# Designing a minibinder for a DUF91 domain protein

The target is a DUF91 domain-containing protein from Bacteroidales, and the sequence shown may be one domain of it. The site combines β-strands, carrying Ile16, Ile27, Gln133 and Glu135, with loops that include Ser103 to Pro106. A 71-residue minibinder lies against it with two helices.

Target sequence: MAIFKQACTREVTDKIVVVKEKKCKCIFSNPNQHLLTKVKVDGCQMTEGIKCDYLILDHCRNEYFVELKGKDLPHAVEQLEASIQQLSAKNSTVKKQAIIVSSRYPSSDTSAQRAKALFKKKYGIELISKNIQAEIIIK

Starting binder: NNDDDEEFEEFRRFMERMDERLNRRIEELERRYGPGSEEYERQLEELFEIFYEIMERYLEDFLEEMRRRNQ

Here is the predicted structure of the unmutated complex.
């Protein structure tokens, strides 16, 4: 498992946990108030190279990689790929998701669909693409 | 607690409805102006701003209500 810097990491049990940048947000709905770990990746856990904005771990250690603002889909995918390669646990028993929230293109865009298929094939990870905000349900 | 469960379901449904409405509005803009045109991009930016504000206000109201119930 990757070791996260304490200064970049917050454990929270809030019913709603939000990560946001520039009018894009990802909302983690946590009605059972499970322990979630929020890692600030960009500018904290990772300070060099291309990277996504946040990593969220749920109480089962499932991984949720989040890129916000995604005006450029290929760049957002690169940010997620680099972050997954650096930070994702190497065992395959946990579930992993990648989330892009953008302000420029429809989530059903052909390029987004192609990226989704490639991401699943290459990493076995579901890629979610949304406009303005995404909601992830923690069970 | 049953009240919390009902509110979370209402929150989820609201966000789902807003997502669907946003997607429909984007499709309308694509039909009207054509993707990639200058007018399409201007209209899309305005649309995203409007939806962001609506959703943010709803989220803030929801969080405040949750805080009140937990007191």
């Amino acid at each position: 498992m990757a070791i996260f810097k304490q200064a970049c990491t917050r454990e929270v049990t809030d019913k709603i946990v939000v990560v946001k940048e520039k009018k894009c947000k990802c909302i983690f709905s946590n009605p059972n108030q499970h322990l979630l770990t929020k890692v600030k990746v960009d500018g904290c856990q990772m300070t060099e190279g291309i990277k996504c904005d946040y990593l969220i771990l749920d109480h089962c250690r499932n991984e949720y990689f989040v890129e916000l603002k995604g005006k450029d889909l290929p760049h957002a995918v690169e940010q997620l790929e680099a972050s997954i390669q650096q930070l994702s646990a190497k065992n395959s028993t946990v579930k992993k998701q990648a989330i892009i929230v953008s302000s420029r293109y429809p989530s059903s865009d052909t390029s987004a669909q192609r990226a989704k298929a490639l991401f699943k094939k290459k990493y076995g990870i579901e890629l979610i693409s949304k406009n303005i905000q995404a909601e992830i349900i923690i069970k | 607690n049953n009240d919390d469960d009902e509110e979370f379901e209402e929150f989820r449904r609201f966000m789902e409805r807003m997502d669907e409405r946003l997607n429909r509005r984007i499709e309308e803009l694509e039909r009207r102006y054509g993707p990639g045109s200058e007018e399409y991009e201007r209209q899309l930016e305005e649309l995203f701003e409007i939806f962001y504000e609506i959703m943010e206000r709803y989220l803030e109201d929801f969080l405040e209500e949750m805080r009140r119930r937990n007191q």

All structures and binding effects here are computed estimates, untested by experiment. Each variant makes substitutions in the binder and is compared with the current lead, initially the starting design.

## Variant 1

What does Phe8→Tyr do in the first helix?

Result: Computed binding goes down. Phenylalanine rests against target Lys15, Ile16, Ser29 and Pro31, while tyrosine keeps only Ile16 and Pro31. The added hydroxyl may fit this patch poorly.

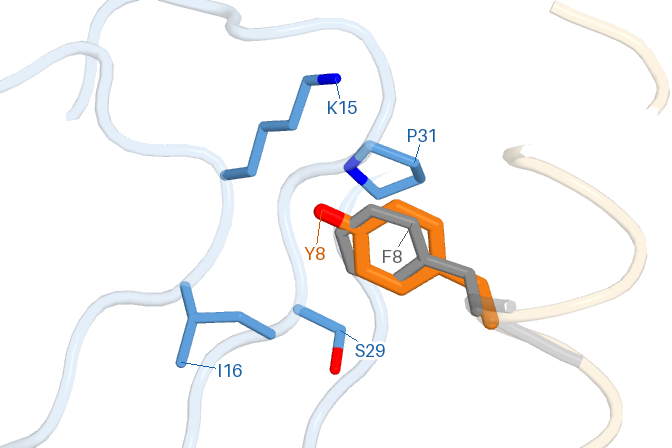
Phe8→Tyr beside Lys15, Ile16, Ser29 and Pro31, with the old side chain gray, the new one orange and target residues blue. In every panel, a dashed line is a polar contact in that particular model; some don't hold up in repeat predictions, and the text doesn't count them.

## Variant 2

What happens with Leu22→Thr and Met55→Trp, one in each helix?

Result: The predicted effect is strongly negative. Leu22 meets target Asn131 and Ile132, and Met55 meets Gln133, but the variant cannot be placed reliably on the target. Lost nonpolar surface at 22 or excess bulk at 55 could be responsible.

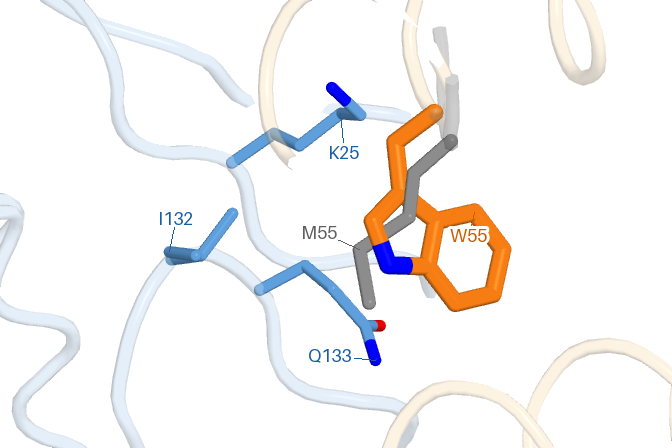
Met55→Trp with target Lys25, Ile132 and Gln133.

## Variant 3

How do Asp19→Gly and Phe48→Gln fare together?

Result: Computed binding holds about level. Glycine loses the salt bridge to target Lys130. In the second helix, Phe48 lies against target Ser103, Arg104, Asn131 and Ile132. Glutamine loses Arg104 but hydrogen bonds to Asn131 and the Ser103 backbone, so gains may offset losses.

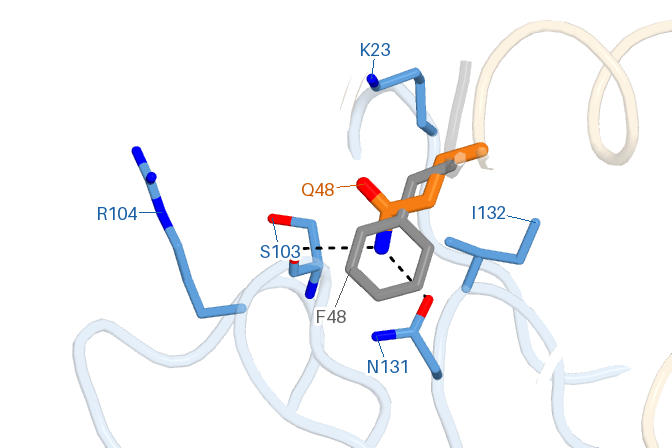
Phe48→Gln with target Ser103, Arg104, Asn131 and Ile132.

## Variant 4

What follows from Glu30→Lys and Leu44→Met at the interface's edge?

Result: The predicted effect is neutral. Glutamate and lysine both merely graze the target loop around Pro106, which may explain why reversing the charge matters little. Neither leucine nor methionine at 44 makes a lasting target contact.

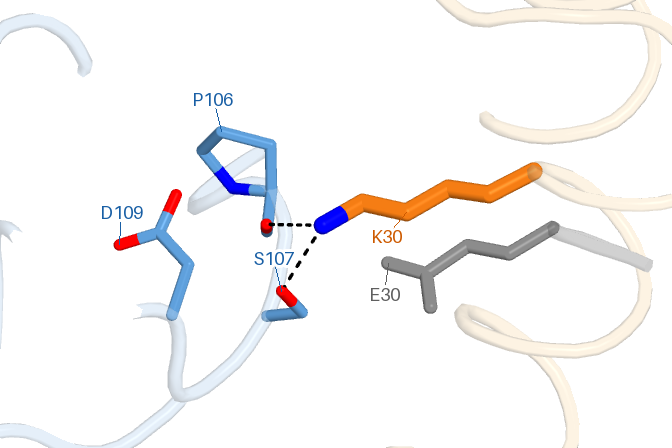
Glu30→Lys with target Pro106, Ser107 and Asp109.

## Variant 5

How does Leu22→Met with Leu44→Gln compare?

Result: Down goes computed binding. Methionine keeps leucine's contacts with target Asn131 and Ile132, and Gln44 only brushes Arg104 and Tyr105. The contacts do not explain the decline.

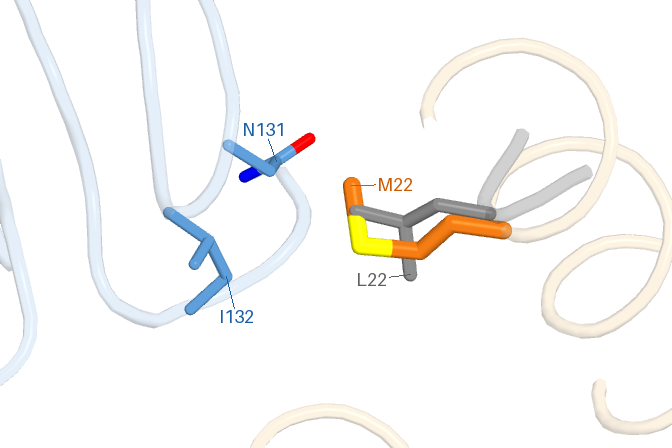
Leu22→Met with target Asn131 and Ile132.

## Variant 6

What comes of Met15→Tyr and Phe48→Tyr?

Result: Computed binding hardly moves. Tyr15 adds a hydrogen bond to target Gln133, which methionine only touches. Tyr48 keeps most of phenylalanine's packing and hydrogen bonds to target Asn131 and the Tyr105 backbone. Meanwhile, binder Asp19 loses its salt bridge to Lys130. New hydrogen bonds may only repay the cost of removing water from polar groups.

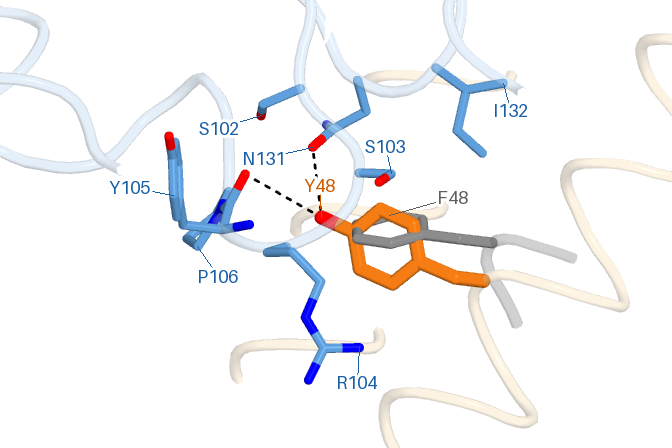
Phe48→Tyr with target Ser103, Arg104, Tyr105, Asn131 and Ile132.

## Variant 7

What do Phe48→Ile and Glu56→Tyr do in the second helix?

Result: Computed binding goes down sharply. The pair removes the ring against the target's Ser103 loop and Ile132, along with the charge pairing with target Lys20 and Lys25. No dependable bound arrangement emerges, and either substitution could be the cause.

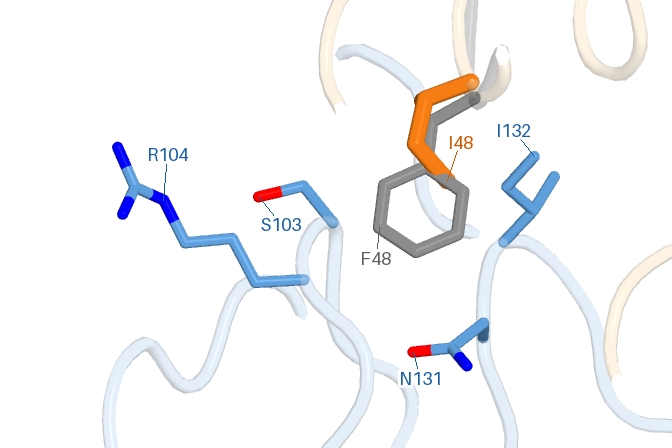
Phe48→Ile with target Ser103, Arg104, Asn131 and Ile132.

## Variant 8

How does the binder respond to Met15→Val and Glu49→Ala?

Result: The pair has a negligible predicted effect. Valine only skims target Gln133, where methionine packs, and alanine gives up the salt bridge to target Lys23. Neither original contact appears essential.

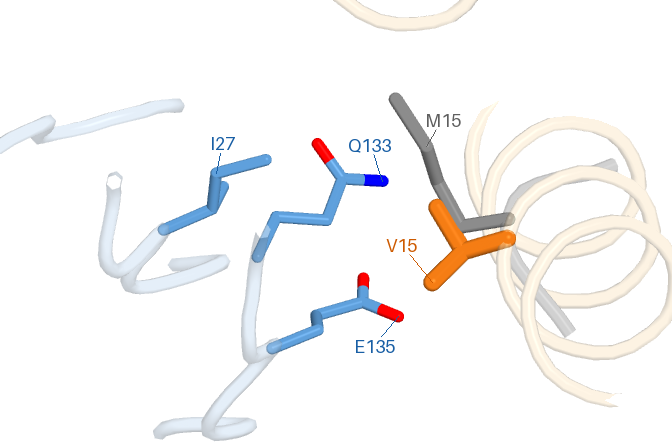
Met15→Val with target Ile27, Gln133 and Glu135.

## Variant 9

What happens with Phe8→Met and Met55→Phe?

Result: The predicted effect is positive, and this variant becomes the current lead. Met8 retains all of phenylalanine's partners: target Lys15, Ile16, Ser29 and Pro31. Phe55 keeps target Gln133 and also reaches Ile132, although binder Ile26 loosens from Pro106. The ring plausibly covers more nonpolar surface, but neither substitution is tried alone.

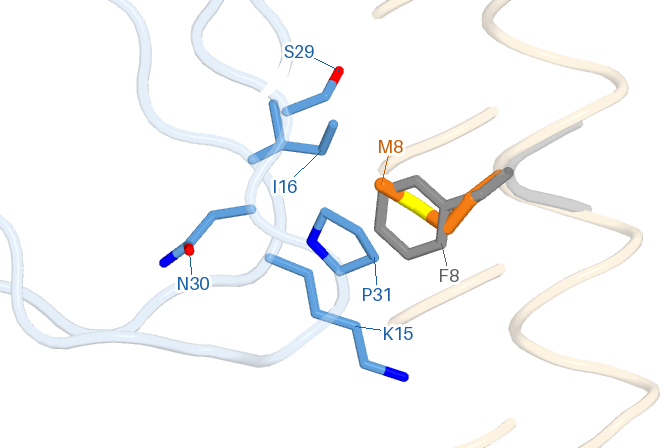
Phe8→Met with target Lys15, Ile16, Ser29 and Pro31.

## Variant 10

How do Ile26→Arg and Phe48→Tyr fare?

Result: Computed binding goes down. Ile26 lightly touches target Pro106 and Asn131, whereas arginine finds no steady partner. Tyr48 adds contact with target Arg104 and a hydrogen bond to Asn131, while binder Leu22 loses Asn131. Tyr48 also appears in the neutral variant 6, so Arg26 is the likelier cause, though the background differs.

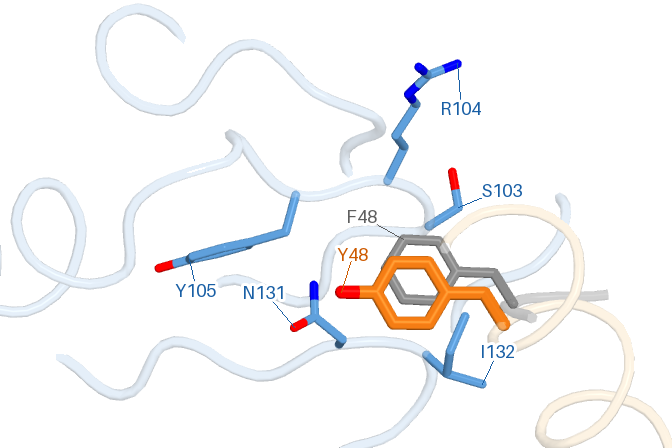
Phe48→Tyr with target Ser103, Arg104, Tyr105, Asn131 and Ile132.

## Variant 11

What does Arg12→His do in the first helix?

Result: Computed binding goes up, making this the current lead. Arginine rests on target Ile137. Histidine keeps that contact and both packs against and hydrogen bonds to target Glu135, which binder Met15 now touches too. A compact ring with a hydrogen-bond donor seems to suit these neighboring nonpolar and acidic side chains.

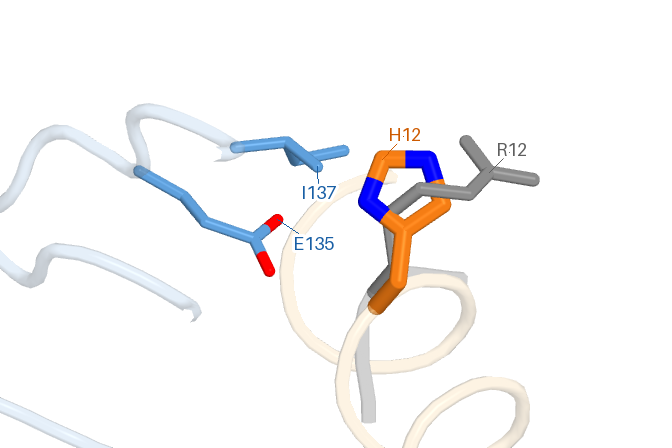
Arg12→His with target Glu135 and Ile137.

## Variant 12

What is the effect of Leu44→Gly in the second helix?

Result: The predicted effect is negative. Leucine's faint contact with target Pro106 disappears, and binder Met15 loses Glu135, although other binder residues gain packing on Tyr105 and Ile132. Glycine may weaken the helix or the binder's own packing.

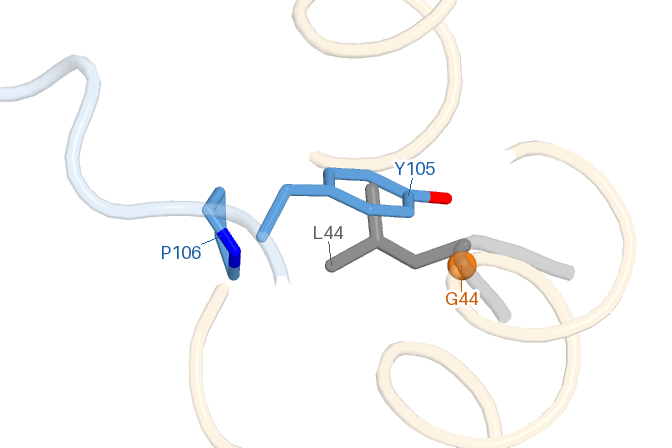
Leu44→Gly with target Tyr105 and Pro106.

## Variant 13

How does His12→Lys compare?

Result: With lysine, computed binding goes down. The hydrogen bond to target Glu135 and the packing on Ile137 vanish, leaving a glancing touch on Glu135. Since arginine also trails histidine, shape and bonding geometry probably matter more here than positive charge.

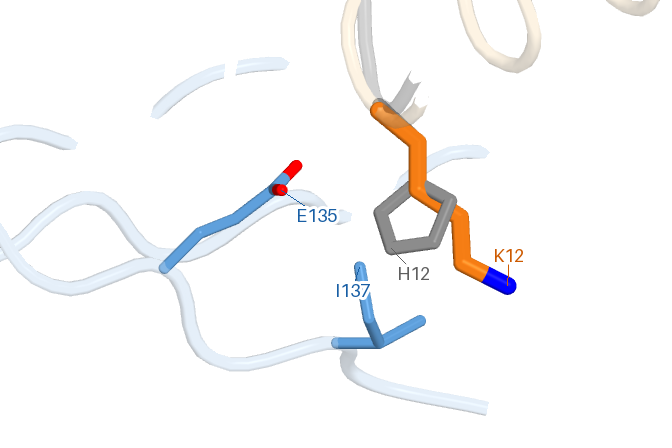
His12→Lys with target Glu135 and Ile137.

## Variant 14

What follows from Glu49→Val in the second helix?

Result: Computed binding is essentially unchanged. Valine gives up glutamate's salt bridge and scarcely reaches target Lys23. Together with variant 8, this suggests that the charge pair contributes little.

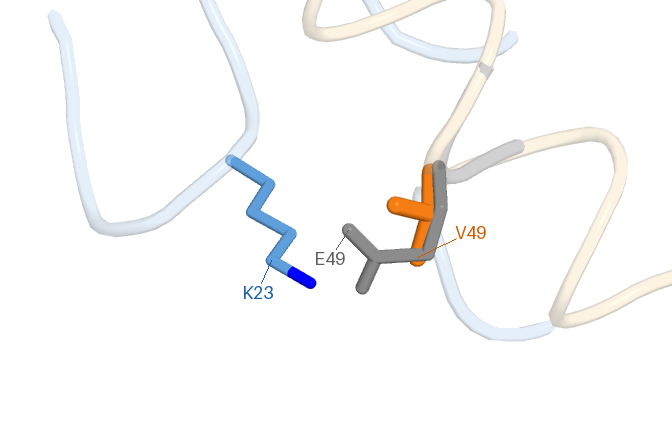
Glu49→Val with target Lys23.

## Variant 15

What does Leu44→Asn do?

Result: Its predicted effect is negative. A faint touch on target Pro106 becomes one on Arg104, which explains little. Variants with glycine, glutamine or asparagine here all decline, while the one with methionine holds level. A sizable nonpolar side chain may therefore support the binder itself.

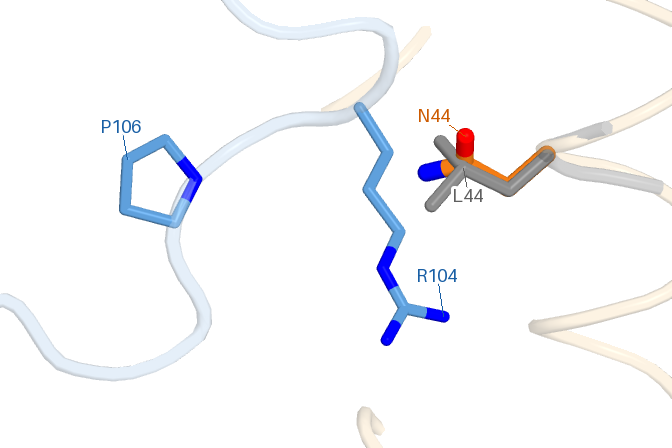
Leu44→Asn with target Arg104 and Pro106.

## Variant 16

What happens with Asp4→Asn and Glu56→Gln, one in each helix?

Result: The predicted effect is close to none. Both salt bridges go, but Asn4 still leans on target Lys15 and Gln56 hydrogen bonds to target Lys25. Neutral amides seem adequate beside these lysines.

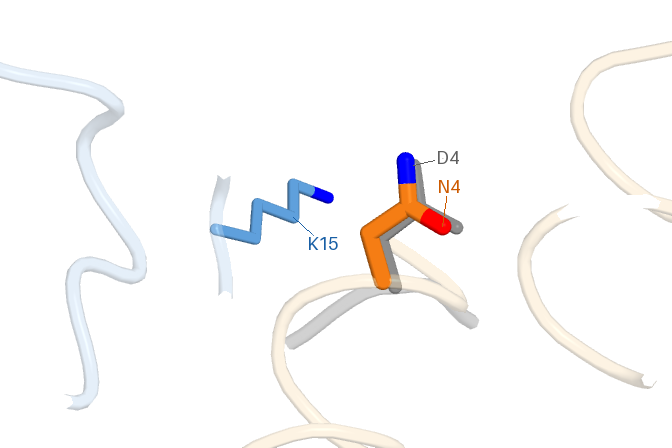
Asp4→Asn with target Lys15.

## Variant 17

How do Met15→Asn and Leu22→Tyr fare in the first helix?

Result: Computed binding goes up, and the pair is kept. Asn15 replaces methionine's packing on target Gln133 with a hydrogen bond and stays against Glu135. Where Leu22 meets only target Asn131, tyrosine also reaches Ile132 and Ser103, hydrogen bonding to the latter's backbone.

Binder Phe48 loses Asn131, but binder Asn23 and Glu27 gain target Pro106, and Ile26 gains Arg104. Closer engagement of this loop may explain the gain, though the two substitutions' shares are unknown.

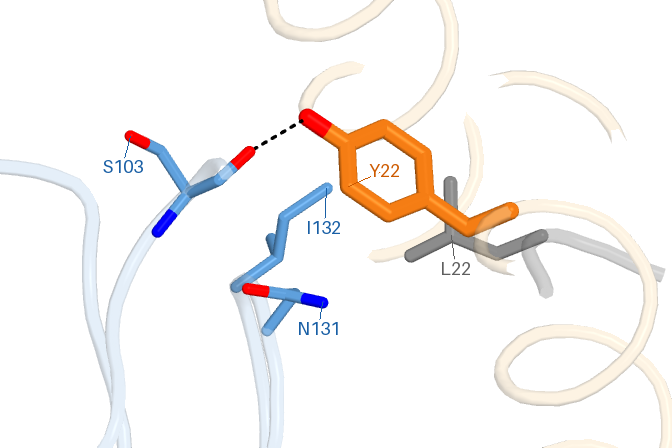
Leu22→Tyr with target Ser103, Asn131 and Ile132.

## The final design

Variant 17 is the best overall, carrying Phe8→Met, Arg12→His, Met15→Asn, Leu22→Tyr and Met55→Phe. Its computed binding is far above the start's, and its interface is modeled with confidence.

Final binder: NNDDDEEMEEFHRFNERMDERYNRRIEELERRYGPGSEEYERQLEELFEIFYEIFERYLEDFLEEMRRRNQ

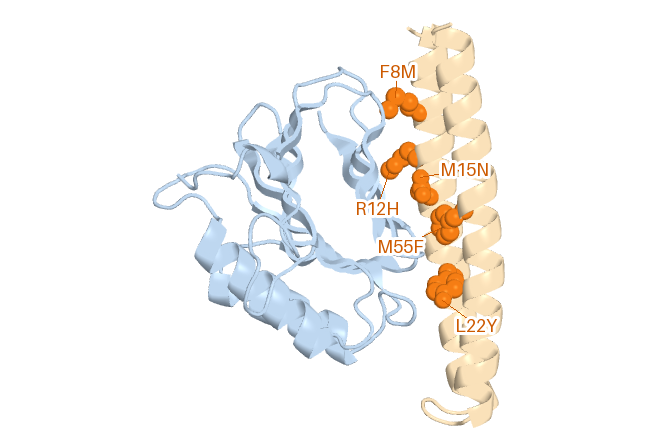
The whole final complex, with the target pale blue, the binder pale orange and side chains that differ from the start as orange spheres.

## What this target wants

The predictions favor nonpolar coverage with a few well-placed hydrogen bonds. Binder Met8, Phe62 and Leu63 cover target Ile16, Phe11 and Leu59 cover Ile27, and the rings of Tyr22, Phe48, Tyr52 and Phe55 gather around Ile132. Of these, positions 11, 52, 59, 62 and 63 are never varied.

The clearest single preference is histidine at binder position 12, bonding to target Glu135. Met8 with Phe55 is favored as a pair, as is Asn15 with Tyr22, which bond to target Gln133 and the Ser103 backbone. Binder position 44 appears to need leucine or methionine, while the salt bridges from positions 4, 49 and 56 look replaceable.

In the binder, the predictions argue against Tyr8, Lys12, and glycine or asparagine at 44. They also disfavor Met22 with Gln44, Arg26 with Tyr48 and, most strongly, Thr22 with Trp55 and Ile48 with Tyr56.